The target was an ArnR1-like winged helix-turn-helix domain-containing protein from unclassified Nitrososphaerota, possibly just one domain of it: MQAGKLDIVAAILQSCSSPAGSSKKELRSKTNIGIKQLNELLKMMEAKNLISKSAPDSGRDRITLKITERGIKFLVMYDAVKMKYLTASSST

The starting binder was an antibody Fv with these heavy and light variable domains: VH: QVQLQQSGPEDVKPGASVKISCKASGYSVTSKDYYWNWVKQSPGKGLEWLAHIEHKGITDYNPSLKSRATLTVDKSSSTVYLELRSLTSEDSSVYYCARAYVPSGYSYLDYWGQGTTVTVSS VL: DIVMTQTPSSLPVSLGDQASISCRSSQSLNFNPSLKYLEWYLQKPGQSPKLLIYKASNRASGVPDRFSGSGSGTDFTLKISRVEAEDLGIYYCFQSLGLVATFGAGTKLELK

Here is the predicted structure of the unmutated complex.
Amino acid sequence: MQAGKLDIVAAILQSCSSPAGSSKKELRSKTNIGIKQLNELLKMMEAKNLISKSAPDSGRDRITLKITERGIKFLVMYDAVKMKYLTASSST
Amino acid sequence: QVQLQQSGPEDVKPGASVKISCKASGYSVTSKDYYWNWVKQSPGKGLEWLAHIEHKGITDYNPSLKSRATLTVDKSSSTVYLELRSLTSEDSSVYYCARAYVPSGYSYLDYWGQGTTVTVSS
Amino acid sequence: DIVMTQTPSSLPVSLGDQASISCRSSQSLNFNPSLKYLEWYLQKPGQSPKLLIYKASNRASGVPDRFSGSGSGTDFTLKISRVEAEDLGIYYCFQSLGLVATFGAGTKLELK
Repeated sequence: MQAGKLDIVAAILQSCSSPAGSSKKELRSKTNIGIKQLNELLKMMEAKNLISKSAPDSGRDRITLKITERGIKFLVMYDAVKMKYLTASSST
Repeated sequence: QVQLQQSGPEDVKPGASVKISCKASGYSVTSKDYYWNWVKQSPGKGLEWLAHIEHKGITDYNPSLKSRATLTVDKSSSTVYLELRSLTSEDSSVYYCARAYVPSGYSYLDYWGQGTTVTVSS
Repeated sequence: DIVMTQTPSSLPVSLGDQASISCRSSQSLNFNPSLKYLEWYLQKPGQSPKLLIYKASNRASGVPDRFSGSGSGTDFTLKISRVEAEDLGIYYCFQSLGLVATFGAGTKLELK
């Protein structure tokens, strides 16, 4: 079953929520989607202020992606919907 | 030193609109590190978060006020505005602007304006 | 919406006393185990609110170390180890994890 667009966005946001953020290489590995699709999603997510680019630290050119406050609120709502309606209750 | 200076008190009639300003000195209102918030304080009712606007102009509103409120930013004057429409006596309150520092995806209101009193009376 | 319940509503003290204020939320305020969306603000008479504590336990710049915050999940506490006159006012807890950010009703710290 192919993951839905919201599931992929949530996976990107989860990866970007670490203190160090995420690189595009890490996001490709985590989401297992094509680079063209990933680039389109990242552009949309940045435009909606769900993620932001982090400036390189001293001497590094690599750009990392970090979750924003709006991205965190997206994840909170996504997880709440998933917990309430889409997962098995109390089986563990 | 950074300060948030709000516009002066407003005395208006029911059904009117007001536009409250909040001028930020010492930093840019377009910085991605900050969100600009409005908070209402009614007599005897404490504090209520109303809305915020971020550096791209994206707004989020408390549903209780979304249809009657509009936040805007004037980049050239580093000023944030709250417009409240269709006022009733329940809108009589002190309105604060407040800056949220957000670079880690977490936010807290680190500087507050002095407040603007709005009085709605017939 | 996340409801924030503060107790007590009024806390009479003598200078030098320890004070403790409770804040309970209707939902967990942990985004993850280390990130807690709970702040404390103090509003002195005639002034705007000022930030005291962010992320449940971190003191804001310039806040004396007699203020400490603790808690996790739904239960949070602000403590003042030795109350001074400048600490009098109304304390508010605040959460911004929900879509609508909400304040507690406030606790008035006042002299006996």

The site centred on the target's helical stretch from E69 to A80. Beside it lay strand residue I67, loop residues T68 and N49, and the helical positions S17 and E46 to K48. Target residues carry no prefix here, while antibody residues are marked H: or L: and numbered sequentially along each chain, not by an antibody convention.

At the start, the heavy chain made mostly polar contacts, including hydrogen bonds to N49 and E69 and a salt bridge to R70. The light chain lay against the hydrophobic I72, L75 and V76. All structures and binding outcomes described here were predicted by computer, not measured. Each candidate was built on, and compared with, the best design so far, called the working design.

## Candidate 1

The first candidate combined H:Y35Q/H:S104T/L:F31Y/L:L97Y. In CDR-H1, H:Y35 had hydrogen-bonded to N49 and packed against E69 and R70, while H:S104 in CDR-H3 grazed I67. L:F31 in CDR-L1 had rested on S17, I72 and L75, and L:L97 in CDR-L3 on V76.

Predicted binding was reduced, and the complex could not be modelled reliably. Tyrosine hydroxyls may have suited the hydrophobic patch poorly, but no single mutation could be blamed.

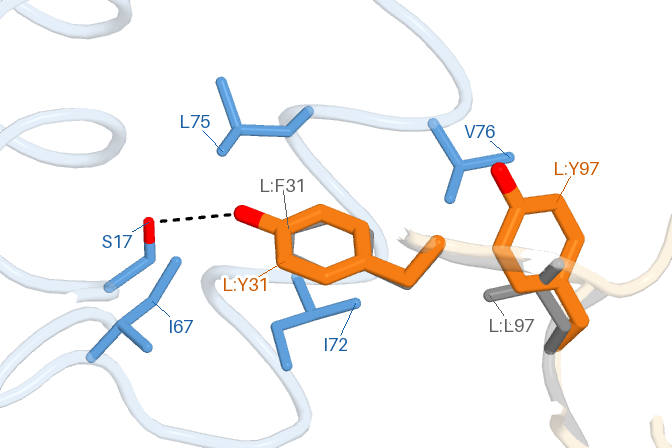
L:F31Y and L:L97Y near S17, I72, L75 and V76, with old side chains in gray, new ones in orange and target residues in blue. Only one of the repeated predictions is pictured each time, with dashes for its possible hydrogen bonds; some don't hold up in repeat predictions, and the text doesn't count them.

## Candidate 2

H:E54D shortened a CDR-H2 glutamate that had packed against N49 and hydrogen-bonded to it.

The mutation reduced predicted binding and left no dependable pose. Aspartate keeps the charge but is a methylene shorter, so in this setting it may have been unable to reproduce the glutamate's contact.

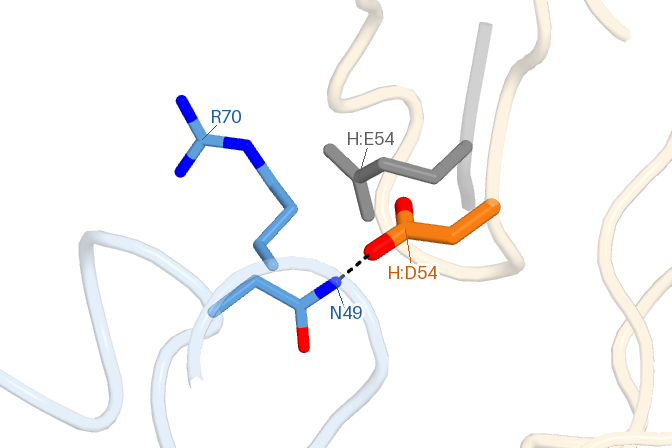
H:E54D beside the target's N49 and R70.

## Candidate 3

L:L99K replaced a CDR-L3 leucine that had only brushed K73 and M77.

Predicted binding was greatly reduced, with no trustworthy structure to inspect. A positive charge close to K73 could have been repelled, and the leucine may also have helped to shape its own loop.

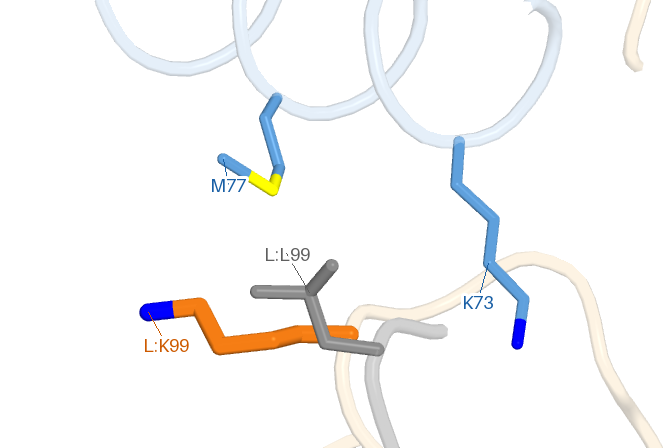
L:L99K with K73 and M77 of the target.

## Candidate 4

L:S96D put a carboxylate in CDR-L3, where serine had made marginal contact with E69 and K73.

The result was a large reduction in predicted binding, and the pose was uncertain. Although aspartate might have paired with K73, repulsion from E69 or the cost of burying a charge plausibly outweighed that.

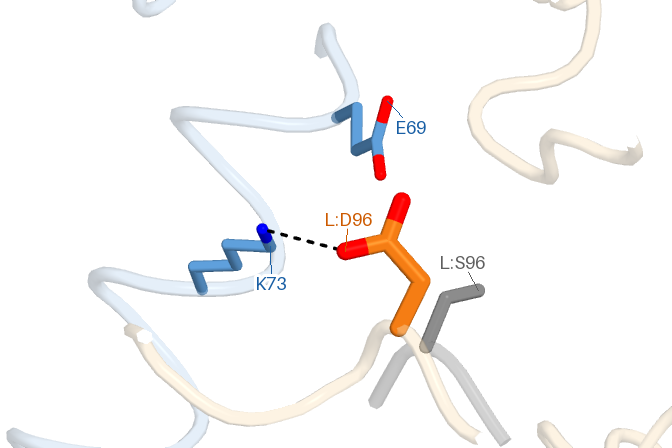
L:S96D next to the target's E69 and K73.

## Candidate 5

H:G105N added a side chain to a CDR-H3 glycine that had hovered at the edge of contact with I67, T68, E69 and I72.

Predicted binding improved, and this became the working design. The asparagine packed against T68 and I72, probably filling space that glycine had left empty. Elsewhere, H:K56 traded its packing on N49 for a hydrogen bond to the E46 backbone, and H:Y35 lost its packing on E69.

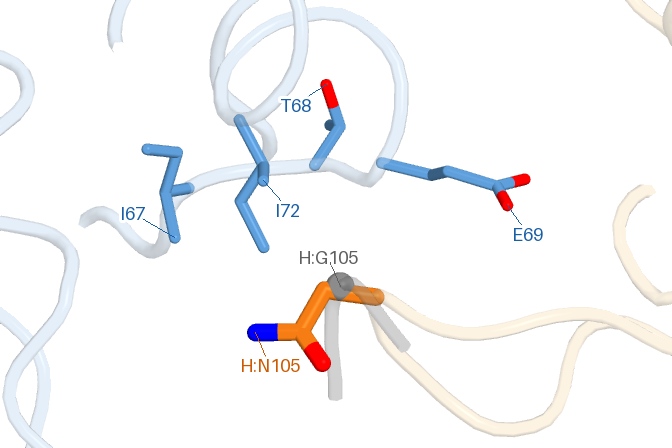
H:G105N among the target's I67, T68, E69 and I72.

## Candidate 6

Next came H:N105W/L:F31M/L:Y37V/L:L99F. H:N105 had lain against T68 and I72, L:F31 against S17, I72 and L75, L:Y37 of CDR-L1 against I72, and L:L99 by now against M77.

Together they sharply reduced predicted binding, and no credible pose emerged. Three of the mutations altered residues around I72, removing two rings and adding a bulky one, which may have spoiled the fit there. Their separate effects remained unknown.

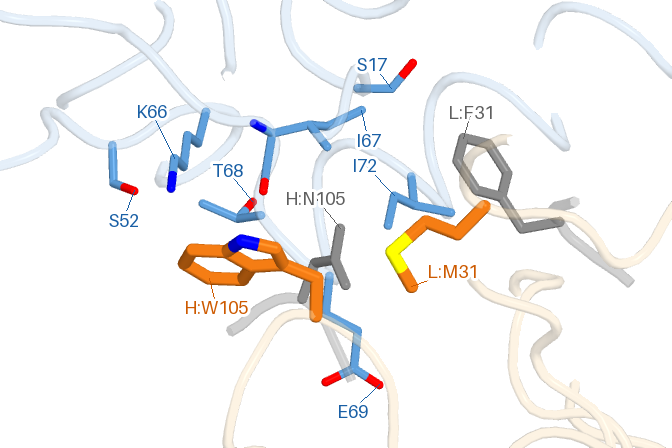
H:N105W and L:F31M near the target's S17, I67, T68, E69 and I72.

## Candidate 7

L:S96H placed an imidazole ring at the serine that sat just within reach of E69 and K73.

With predicted binding improved, the mutation was carried forward. The histidine hydrogen-bonded to E69, and H:S107 in CDR-H3 added a backbone hydrogen bond to the same glutamate. The contrast with aspartate suggested that this position suited a donor able to reach E69, rather than another negative charge.

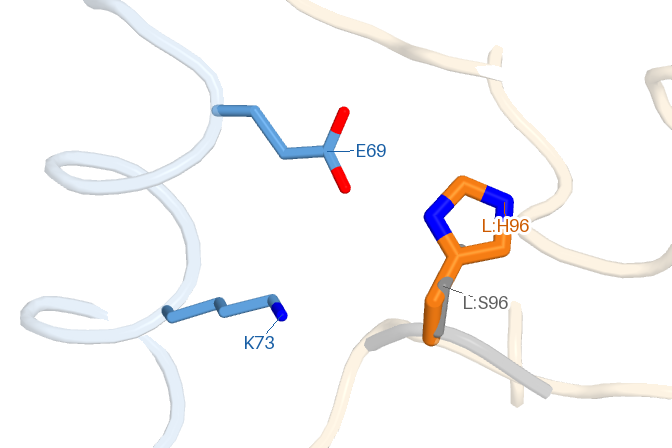
L:S96H beside the target's E69 and K73.

## Candidate 8

This candidate carried H:P103G/H:N105G/H:S107Q/L:H96A. H:P103 had no persistent contact with the target, H:N105 had packed on T68 and I72, and H:S107 and L:H96 had both hydrogen-bonded to E69.

Predicted binding was much reduced. Glycine 105 of the heavy chain and L:A96 only skimmed the target, and H:G103 stayed clear of it. H:Q107 packed on E69 and bonded to it, but without the backbone hydrogen bond. Among other shifts, H:Y35 lost its bond to N49 and H:K32 gained one to the K53 backbone. Undoing both earlier gains was a likely cause, and two new glycines may also have loosened CDR-H3.

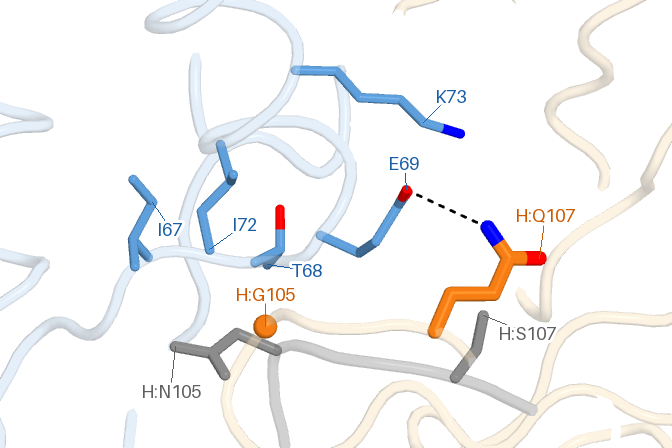
H:N105G and H:S107Q with the target's I67, T68, E69, I72 and K73.

## Candidate 9

L:Y37F removed the hydroxyl from a tyrosine that now packed against both E69 and I72.

Predicted binding was essentially unchanged, so the working design kept tyrosine. Phenylalanine made the same contacts, suggesting that the ring did the work and the hydroxyl contributed little.

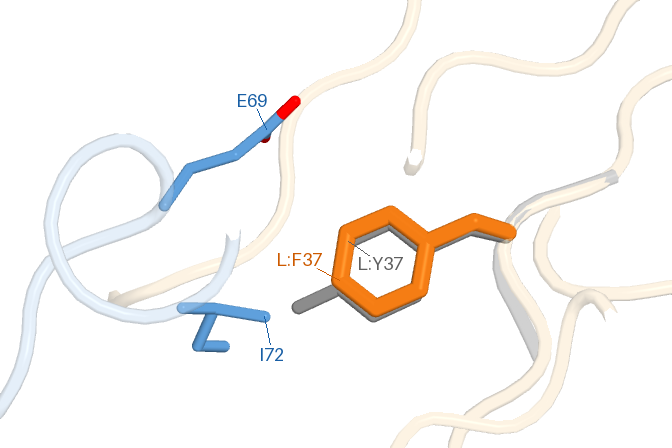
L:Y37F against the target's E69 and I72.

## Candidate 10

L:G98W introduced tryptophan at a CDR-L3 glycine that by this stage made only a faint contact with K73.

Predicted binding stayed about the same, and the mutation was not kept. The indole spread over V76, M77 and A80, and L:H96 gained a backbone hydrogen bond to K73. These added contacts did not explain the outcome, though losing glycine's backbone freedom could have offset them.

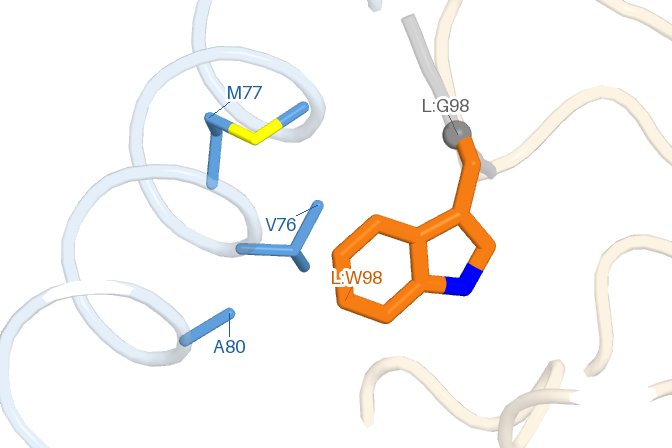
L:G98W with V76, M77 and A80 of the target.

## Candidate 11

H:I58N/H:D60Y/L:F31L/L:Y37W altered both sides of the interface. In CDR-H2, H:I58 had packed on K48, N49 and R70, and H:D60 had formed the salt bridge with R70. L:F31 had covered S17, I72 and L75, and L:Y37 had covered E69 and I72.

A steep reduction in predicted binding followed, without a reliable pose. Tyrosine could not replace the charge opposite R70, and both residues flanking I72 changed size. Either could have contributed.

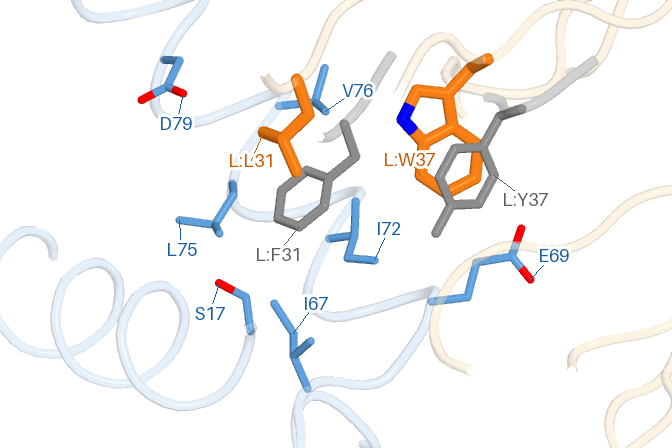
L:F31L and L:Y37W near the target's S17, E69, I72, L75 and V76.

## Candidate 12

H:E54D was tested again, now in a working design whose glutamate barely reached N49.

This time predicted binding was about unchanged, and the mutation was not adopted. The aspartate hydrogen-bonded to N49, and H:K56 packed on N49 again. The difference from candidate 2 suggested that context mattered: with the glutamate's hydrogen bond already gone, there was less to lose.

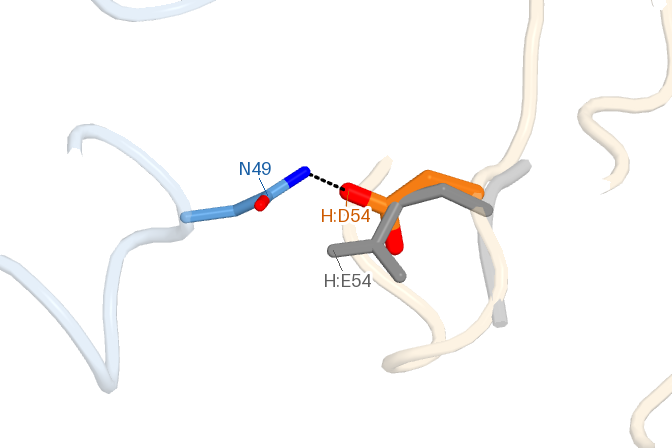
H:E54D beside the target's N49.

## Candidate 13

The mutations here were H:Y35S/H:E54D/L:Y37F/L:G98W. H:Y35 had hydrogen-bonded to N49, which H:E54 only grazed. L:Y37 had packed on E69 and I72, and L:G98 had lightly touched K73.

The combination improved predicted binding and became the working design. H:S35 made no lasting target contact, while H:D54 hydrogen-bonded to N49. L:F37 retained the ring contacts, and L:W98 lay over V76, M77 and A80. H:K56 exchanged its bond to the E46 backbone for packing on N49.

Three of these mutations had each been neutral alone, so the gain could have come from H:Y35S or from their cooperation. Removing the tyrosine perhaps let H:D54 engage N49 more favorably, but H:Y35S was never tested by itself.

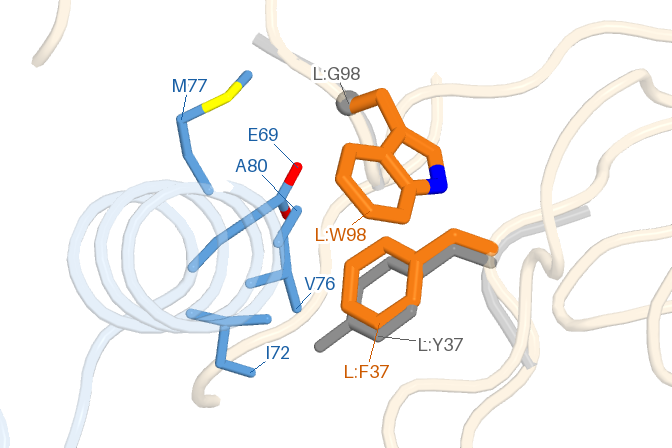
L:Y37F and L:G98W with the target's E69, I72, V76, M77 and A80.

## Candidate 14

L:W98G restored glycine in place of the tryptophan covering V76, M77 and A80.

The reversal left predicted binding much as it was, and the working design retained tryptophan. Glycine barely met K73, but neighbouring L:L99 now packed on K73 and M77, possibly compensating. As in candidate 10, the tryptophan appeared optional.

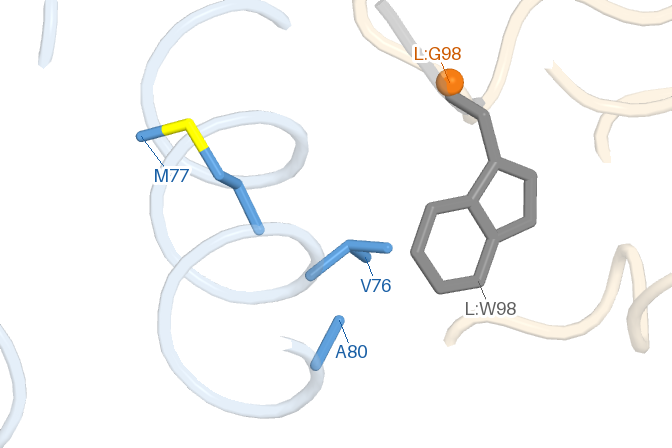
L:W98G near the target's V76, M77 and A80.

## Candidate 15

H:Y106R replaced a CDR-H3 tyrosine that had made only glancing contact with E69.

Predicted binding was strongly reduced. The arginine likewise barely touched E69 and formed no salt bridge, so the contacts offered no explanation. The tyrosine may have supported the loop that presented H:N105 and H:S107.

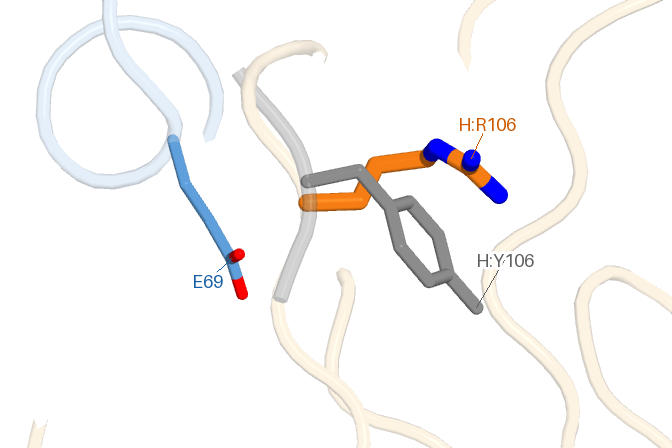
H:Y106R near the target's E69.

## Candidate 16

This candidate brought together H:H55F/H:I58Y/H:N105S/L:L97F. H:H55 in CDR-H2 had brushed N49, and H:I58 had packed on K48, N49 and R70. H:N105 had rested on T68 and I72, and L:L97 on V76.

Predicted binding was reduced, and the working design stood. H:F55 packed on N49, while H:Y58 hydrogen-bonded to the A47 backbone and packed on K48 and R70. H:S105 shifted to I67, bonding to its backbone, and L:F97 reached both I72 and V76. However, the H:D60 salt bridge with R70 disappeared, and L:W98 lost M77 and A80. The larger rings may have displaced contacts worth more than those they added.

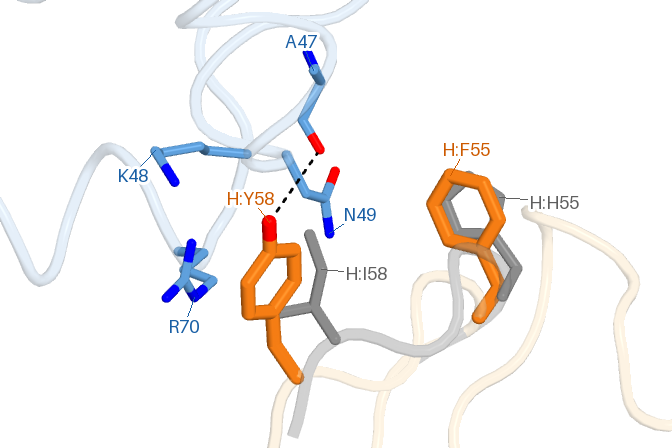
H:I58Y and H:H55F with the target's A47, K48, N49 and R70.

## The final design

The best design overall was candidate 13, which differed from the start by H:Y35S/H:E54D/H:G105N/L:Y37F/L:S96H/L:G98W. Its predicted binding was greatly improved over the starting antibody, and its interface was modelled with confidence.

Its sequences were: VH: QVQLQQSGPEDVKPGASVKISCKASGYSVTSKDYSWNWVKQSPGKGLEWLAHIDHKGITDYNPSLKSRATLTVDKSSSTVYLELRSLTSEDSSVYYCARAYVPSNYSYLDYWGQGTTVTVSS VL: DIVMTQTPSSLPVSLGDQASISCRSSQSLNFNPSLKFLEWYLQKPGQSPKLLIYKASNRASGVPDRFSGSGSGTDFTLKISRVEAEDLGIYYCFQHLWLVATFGAGTKLELK

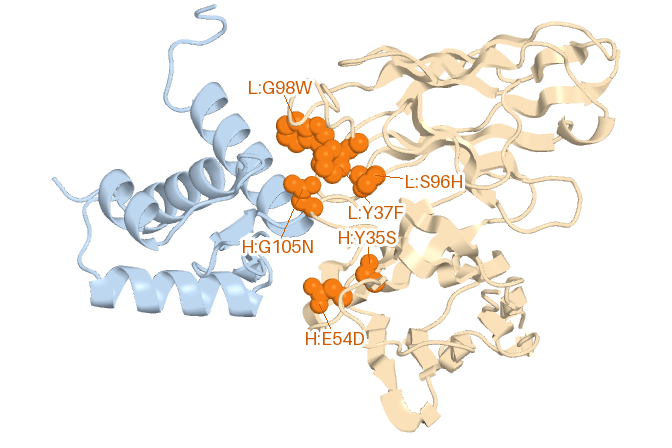
The final complex, with the target in pale blue, the binder in pale orange and side chains that differ from the start as orange spheres.

## What the target wanted

The predictions favored hydrogen-bond donors around E69, supplied by L:H96 and H:S107, and a modest side chain, H:N105, against T68 and I72. The histidine and asparagine had the clearest support, since each improved predicted binding alone.

The hydrophobic face of I72, L75 and V76 was covered by L:F31, L:L97 and a ring at L:37, where phenylalanine and tyrosine served equally. Tryptophan at L:98 extended this cover to M77 and A80 without a clear benefit of its own. On the other flank, the favored design paired H:D60 with R70, packed H:I58 against K48, N49 and R70, and offered N49 a hydrogen bond from H:D54, alongside a small residue at H:35. Support for most of these positions came from modelled contacts and combined mutations, so it was less direct.

The predictions argued against aspartate at L:96, lysine at L:99 and arginine at H:106, each a new charge at a position that had scarcely touched the target. They also disfavored combinations that reworked the packing around I72 or cost the R70 salt bridge, even when new contacts appeared in exchange.